Mutating a minibinder against a Histomonas meleagridis Ras family protein

The target is a Ras family protein from Histomonas meleagridis, possibly a single domain of it: MVELGSPTEITRIMKIIVTGEMPDYISKSTLIRLFVEGCRFNEFYKTTIGVDFANKKIQVNDKLTVNVQLWDIASQERYGNMSHVYYQESSGAIIVFAVNHPNEFDGVELWKKDIESKVFTSEGKPVPILLIGCLKGDINENWKPMEAKYRKYSEENGFVGYFTVDLNTGSNVEESITKLVNYILENNIEPQMDHEPIDLKTPYVKHTNNTKREVCLVQ

The starting minibinder is: GREEEINKFLKKLFGAENLDEARELMKKFLRKFLEEAEKEGVDEKDRESAEELLKELEKTEFVAEEGKPDEKTQFIVMKFFNLIIRIMRRLQ

Backbone model:
């Protein structure tokens, strides 16, 4: 039996960070598990260690397998010293928001600016970013008129694309993330490799209120 | 190979029932990595990172706040995963 990763195949690791804020009833972990496991994983998934990291191997052709690694980035990390640890050597990013909760969309620009200031390709360009609007719960159709607005925002701001994803059914989950993966492959995007990829000498500093004012290092 | 061993470790880590078990699994992984590094050679920065992280894990208790790891614990966990990613990339 020939397994993925046989001697005649090349395996490429593709780290993608999943960012954004959503209300308590919608979880980035659910999005990640739907992509990796399909609908097999319980929606109550929660890791003990507080980091959601998942692998999925995609066979692109006879000679290339991509190991897609999704990293769930908590919203407080946007403002903290730990963001460089999360972002290191990423090939792309996903920003999520909740389509039924307009205040969650307001943070998309801030996440985009944060990612673009910190995460680069080997050519020194910002990594590609996919925009995902997540839908869960009672399906009223108030979000549908907003899709054109979200798609236009995505096009005007240089996102790879926009998808509305239904976390109850799994609709568009695989298609959306695969779009980003294919974009990275088709454009030969490589992450910027850090000379010091792990900064283990950076001490943990307990934040007293600095996270809310990271723009200025004033306490 | 080593990639399969890392994947088996990750399954155990994500299945850990509590933070103490997760911390012990991370320490065991780093000790094994360092033992094998002496025999097979590895990138010197990876070796140094593993040694420093193991020391940090040995002297730091993982702490939960409101059912989630506290910030210090999250920071150490994230450093550990960045090292894992680095090691896996070198196996390519």
């Amino acid at each position: 039996m020939v397994e993925l990763g046989s001697p005649t195949e090349i395996t490429r690791i593709m780290k993608i960070i999943v960012t954004g804020e959503m209300p308590d009833y919608i979880s980035k972990s659910t999005l990640i598990r739907l992509f990796v496991e399909g609908c097999r994983f319980n929606e109550f998934y929660k890791t003990t260690i507080g980091v959601d990291f998942a692998n999925k191997k995609i066979q692109v052709n006879d000679k290339l397998t991509v190991n897609v690694q999704l990293w769930d980035i908590a919203s407080q990390e946007r403002y903290g010293n730990m963001s460089h640890v999360y972002y290191q050597e990423s090939s792309g990013a996903i920003i999520v928001f909740a389509v039924n909760h307009p205040n969650e969309f307001d943070g998309v620009e801030l996440w985009k600016k944060d990612i673009e200031s910190k995460v680069f390709t080997s050519e020194g360009k910002p990594v590609p970013i996919l925009l995902i609007g997540c839908l869960k719960g009672d399906i009223n159709e108030n979000w549908k008129p907003m899709e054109a607005k979200y798609r236009k925002y995505s096009e005007e701001n240089g996102f790879v694309g926009y998808f509305t994803v239904d976390l109850n059914t799994g609709s568009n989950v695989e298609e959306s993330i695969t779009k980003l993966v294919n974009y990275i492959l088709e454009n030969n995007i490589e992450p910027q490799m850090d000379h010091e990829p792990i900064d283990l000498k950076t001490p943990y500093v307990k934040h007293t209120n600095n996270t809310k004012r990271e723009v200025c290092l004033v306490q | 190979g080593r990639e399969e061993e890392i994947n088996k470790f990750l399954k155990k880590l994500f299945g850990a029932e509590n933070l103490d078990e997760a911390r012990e699994l991370m320490k065991k992984f780093l000790r094994k990595f360092l033992e094998e590094a002496e025999k097979e050679g590895v990138d010197e920065k990876d070796r140094e990172s593993a040694e420093e992280l193991l020391k940090e894990l040995e002297k730091t208790e993982f702490v939960a706040e409101e059912g989630k790891p506290d910030e210090k614990t999250q920071f150490i966990v994230m450093k550990f995963f960045n090292l894992i990613i680095r090691i896996m990339r070198r196996l390519q």

All structures here, and the effects of all mutations, come from computer predictions rather than measurements.

Round 1. The starting design is the first parent sequence, and it receives L53V/P69R. Binder L53, in helix 3, has no lasting target contact, while loop residue P69 rests against target I49 and G50. The pair is a predicted loss for binding and is dropped. The variant cannot be placed reliably on the target. A long, charged arginine may suit this nonpolar spot less than a compact proline, though L53V could also contribute.

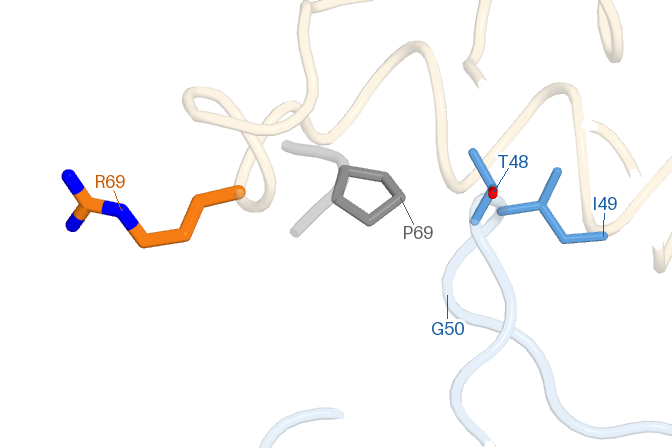
P69R, with the variant laid onto the earlier pose, shows the old side chain in gray, the new one in orange and target T48, I49 and G50 in blue. The close-ups each come from a single predicted structure, whose polar contacts are dashed; the discussion ignores those that don't recur across predictions.

Round 2. R89F changes a helix 4 arginine that lies against target I13, forms a salt bridge with target E89 and hydrogen-bonds to its backbone. The change seems to hurt predicted binding, so arginine stays. No dependable pose emerges. Phenylalanine offers nonpolar surface but neither charge nor a side-chain hydrogen-bond donor, which probably explains the decline.

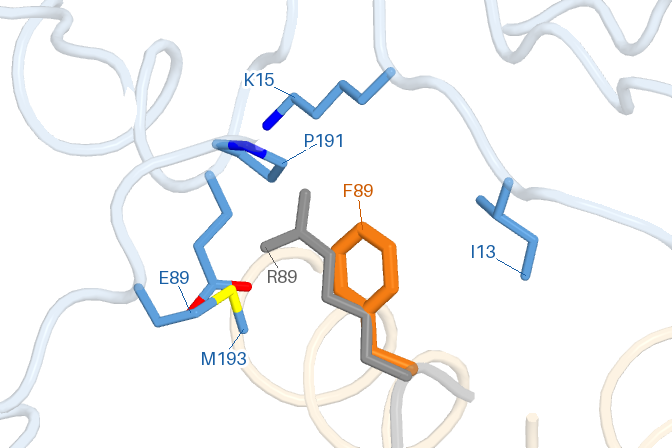
R89F is shown with target I13, K15, E89, P191 and M193.

Round 3. In E4D/M78Q, binder E4 in helix 1 makes no consistent target contact, whereas M78 in helix 4 sits against target V51, V85 and Y86. The computed effect on binding is negative, and neither mutation is kept. The binding mode becomes uncertain. Placing a polar amide on a hydrophobic patch is the likelier cause, although M78Q is not tested alone.

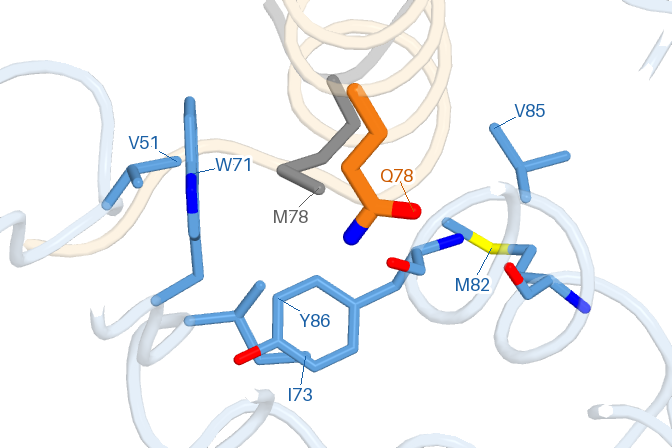
M78Q is shown with target V51, W71, I73, M82, V85 and Y86.

Round 4. K45Y/L53M/I85V alters helices 3 and 4. Binder K45 only grazes target H195, L53 has no regular partner, and I85 leans on target W71. Predicted affinity is improved, and this becomes the parent sequence. Binder Y45 lies along target H195, E196 and P197 and hydrogen-bonds to the H195 backbone. M53 reaches target L200, V85 meets target K15 and E89, and binder S49 gains a hydrogen bond to the target I198 backbone. A better grip on the target's C-terminal loop is a plausible reason, but the mutations share the credit.

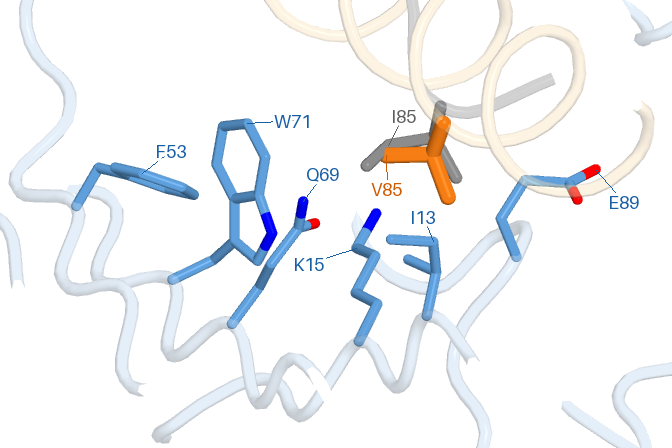
I85V is shown with target I13, K15, F53, Q69, W71 and E89.

Round 5. V77A/Q92N shortens two side chains. Binder V77 in helix 4 touches target I49, and terminal Q92 contacts target R12 and I13, hydrogen-bonding to the I13 backbone. The variant is expected to bind more tightly than the parent sequence and replaces it. A77 now just brushes I49, N92 lightly touches target E9, I10 and T11, and binder L13 and A16 lose their contacts with target I49 and T48. These sparser contacts do not explain the gain.

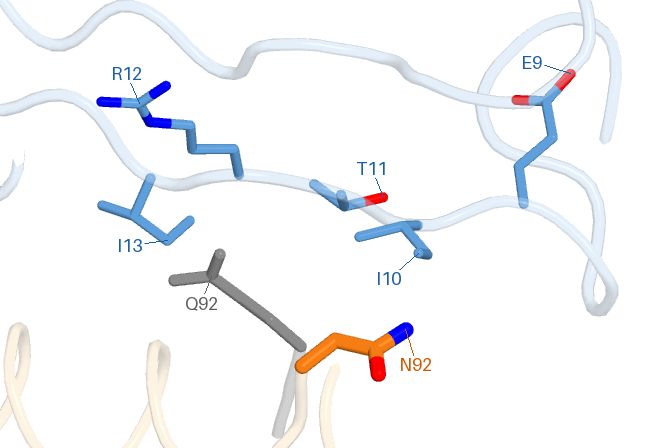
Q92N is shown with target E9, I10, T11, R12 and I13.

Round 6. K79V replaces a helix 4 lysine that lies against target V85 and L200 and hydrogen-bonds to the backbone at L200 and T202. This is a large predicted loss for binding and is discarded. The model finds no convincing placement. Valine is short, lacks lysine's amino group and is less suited to a helix, so it probably cannot hold the C-terminal loop.

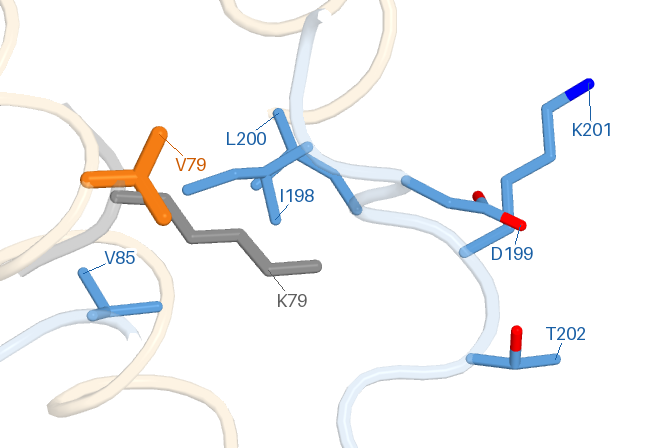
K79V is shown with target V85 and loop residues I198 to T202.

Round 7. In L19F/E71I, binder L19 in helix 2 touches target I49, and E71 in helix 4 rests on target Y204 and hydrogen-bonds to it. The change seems to hurt modelled binding and is not adopted. F19 covers target T48 and I49, but I71 has no stable partner. The pose moves, and binder Y45 loses its hydrogen bond to target H195 while M53 leaves target L200. Losing the polar link to Y204 may unsettle this loop, though the bulkier F19 could also drive the shift.

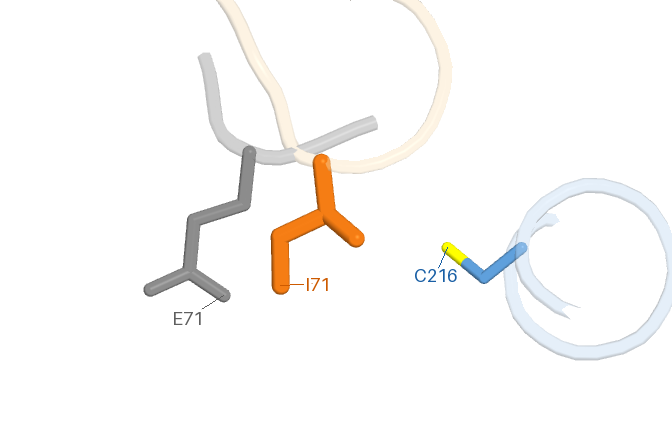
E71I is shown with target C216, with the old binder laid onto the new pose.

Round 8. N18G/P69A/R90P changes binder N18, a loop residue that skims target T48; P69, which sits on target I49 and G50; and R90 in helix 4, which hydrogen-bonds to the target D194 backbone. The predicted effect on binding is strongly negative, and the parent sequence stands. No trustworthy pose results. Proline at 90 cannot make arginine's hydrogen bond and may distort the helix end, while the other mutations may loosen their loops. Their shares cannot be separated.

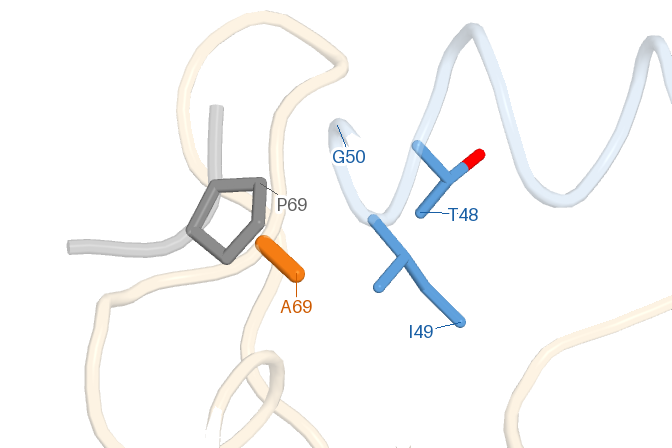
P69A is shown with target T48, I49 and G50.

Round 9. In E48A/E52S/R86K, the helix 3 glutamates make only glancing contacts, E48 with target P197 and E52 with target L200 and K201. Binder R86 in helix 4 forms salt bridges with target E89 and D194, hydrogen-bonds to the E196 backbone and lies on I198. Predicted affinity is severely compromised, and the set is dropped. A48 and S52 lie by target K201, K86 merely grazes target P197, and binder Y45 loses target H195 and E196. Lysine keeps the charge but apparently cannot bridge several partners as arginine's broad guanidinium group does, although the other mutations may contribute.

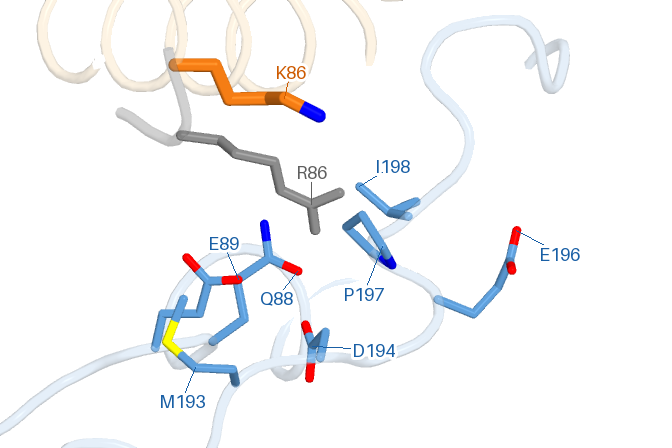
R86K is shown with target residues including E89, D194, E196, P197 and I198.

Round 10. Y45W enlarges the helix 3 tyrosine that lies along target H195 to P197 and hydrogen-bonds to the H195 backbone. The variant is expected to bind more loosely than the parent sequence, so tyrosine stays. W45 spreads across target D194 to I198 and adds a hydrogen bond to the E196 backbone, but binder F75 loses target S83, P203 and Y204. The larger ring may rearrange the loop, gaining local contact at a cost farther along.

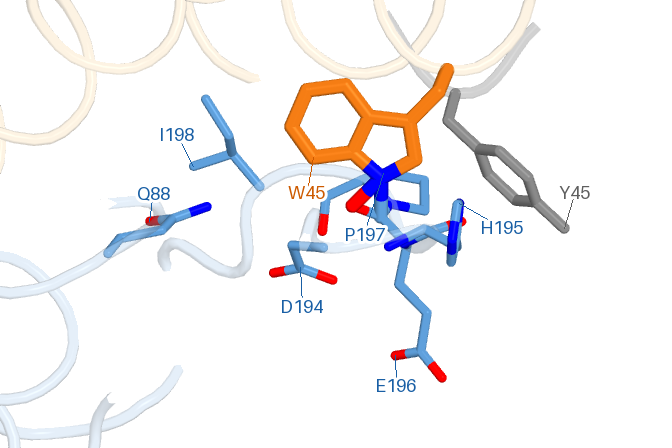
Y45W is shown with target Q88 and loop residues D194 to I198.

Round 11. K79Y/R89L changes two basic residues in helix 4. K79 touches target V85 and L200 and hydrogen-bonds to the loop backbone. R89 pairs with target E89 and contacts I13, P191 and M193. The pair is a computed loss for binding and is set aside. Y79 lies on target V85, I198 and L200, and L89 on target I13, E89 and M193, but their hydrogen bonds and salt bridge are gone and the pose changes. As rounds 2 and 6 suggest, nonpolar contact seems insufficient at these positions.

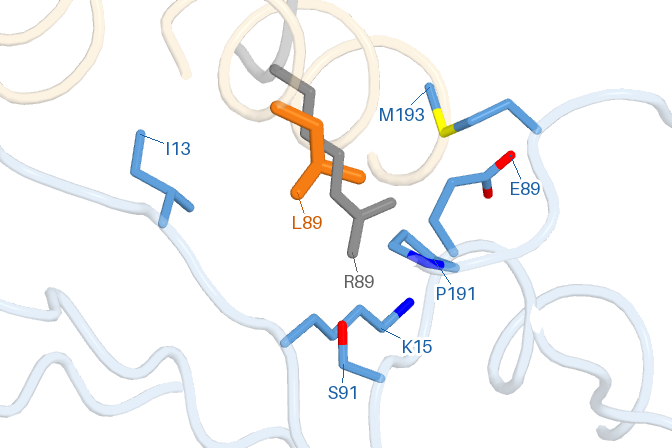
R89L is shown with target residues including I13, E89, P191 and M193.

Round 12. L10Q replaces a helix 1 leucine that has no persistent target contact. The change seems to help predicted binding greatly, giving a new parent sequence. Q10 hydrogen-bonds to target Q69. Binder E3, L19 and F75 pick up target T11, T48 and N81, respectively, although F75 gives up target S83, T202 and P203. The amide probably provides a polar anchor on the target's strands that leucine cannot.

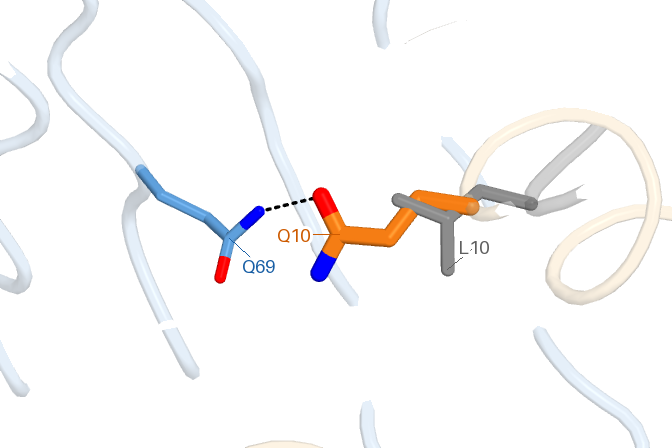
L10Q is shown with target Q69.

Round 13. E56Q removes the charge from a helix 3 residue with no regular target partner. The predicted effect on binding is neutral, and the parent sequence is retained. Q56 also stays clear of the target. Binder Q74 gains target I73, while binder Y45 and E48 lose target P197. The charge at 56 appears to matter little.

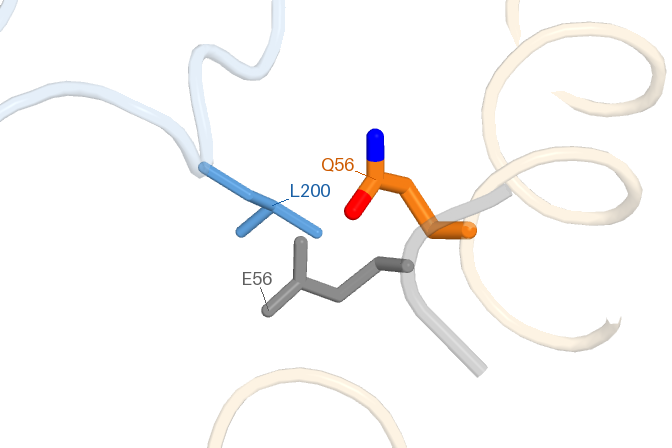
E56Q is shown with target L200.

Round 14. In Q74R/K79N, both in helix 4, Q74 hydrogen-bonds to the target G50 backbone. K79 lies against target V85 and I198 to L200 and hydrogen-bonds to the D199 backbone. Modelled affinity is badly compromised, and both mutations are discarded. R74 forms a salt bridge with target E77 and N79 keeps most of the packing, but both backbone hydrogen bonds vanish, as does the bond from binder Q10 to target Q69. Asparagine may lack lysine's reach, though Q74R could share the blame.

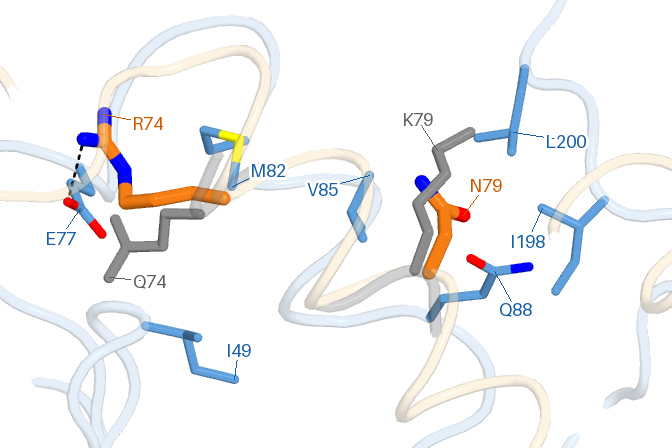
Q74R/K79N is shown with target residues including I49, E77, V85, I198 and L200.

Round 15. N18T/K32N changes loop residue N18, which lightly touches target T48, and helix 2 residue K32, which has no lasting target contact. The variant is expected to bind much more loosely than the parent sequence and is dropped. T18 and N32 behave like their predecessors, yet binder Q10 and Y45 lose their hydrogen bonds to target Q69 and H195. Local contacts do not explain this; an indirect effect on the binder's shape is possible.

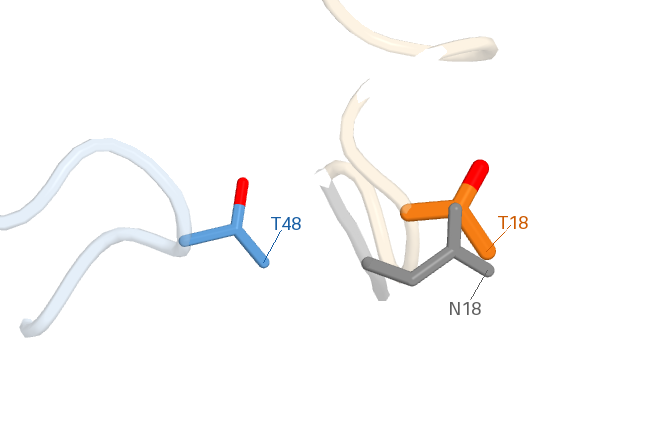
N18T is shown with target T48.

Round 16. In F14A/K68R, binder F14 in helix 1 rests on target Y45, T47 and F53, while loop residue K68 has no consistent partner. The pair is a large predicted loss for binding and is not kept. A14 retains only target Y45, R68 grazes target Q76, and binder Q10 swings from target Q69 to F53 and N55. Removing the ring probably leaves a gap that lets helix 1 resettle, though F14A is not isolated.

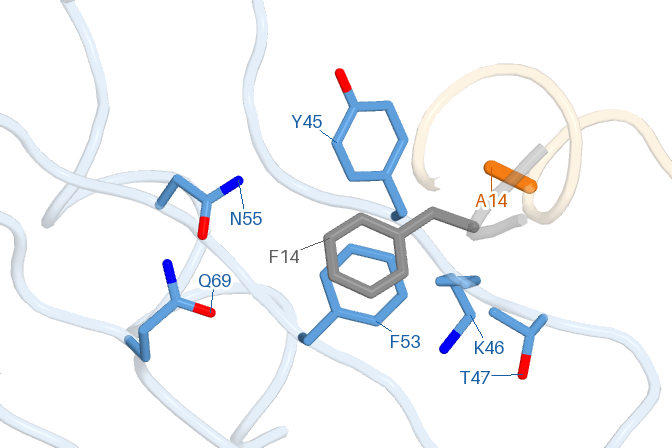
F14A is shown with target residues including Y45, T47, F53, N55 and Q69.

The best design is the round 12 variant, carrying L10Q/K45Y/L53M/V77A/I85V/Q92N. It has a confidently modelled interface and far better predicted binding than the start: GREEEINKFQKKLFGAENLDEARELMKKFLRKFLEEAEKEGVDEYDRESAEEMLKELEKTEFVAEEGKPDEKTQFIAMKFFNLIVRIMRRLN

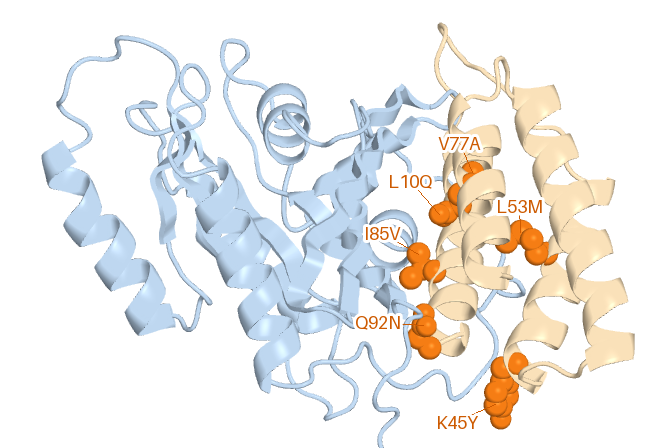
The whole final complex shows the target in pale blue, the binder in pale orange and the side chains that differ from the start as orange spheres.

The predictions favor a hydrophobic center held in place by polar side chains with enough reach. Binder F14, M78 and F81 supply large nonpolar groups for the target surface that includes V51, F53, W71 and V85. L19 and P69 cover target I49, where alanine suffices at binder position 77.

Around this center, the clearest single-mutation evidence supports glutamine at binder position 10 facing target Q69, lysine at 79 reaching the C-terminal loop backbone, and arginine at 89 pairing with target E89. Tyrosine at 45 is preferred to tryptophan along target H195 to P197. Combined mutations give more tentative support to M53 on target L200, E71 by target Y204, Q74 by target G50, and R86 between target E89 and D194.

The predictions disfavor shrinking the hydrophobic center or making it polar, exchanging the basic anchors for nonpolar residues, and putting proline in helix 4. Extra contacts at one position do not guarantee a predicted gain, and even mutations at the edge of the interface or away from it can be costly.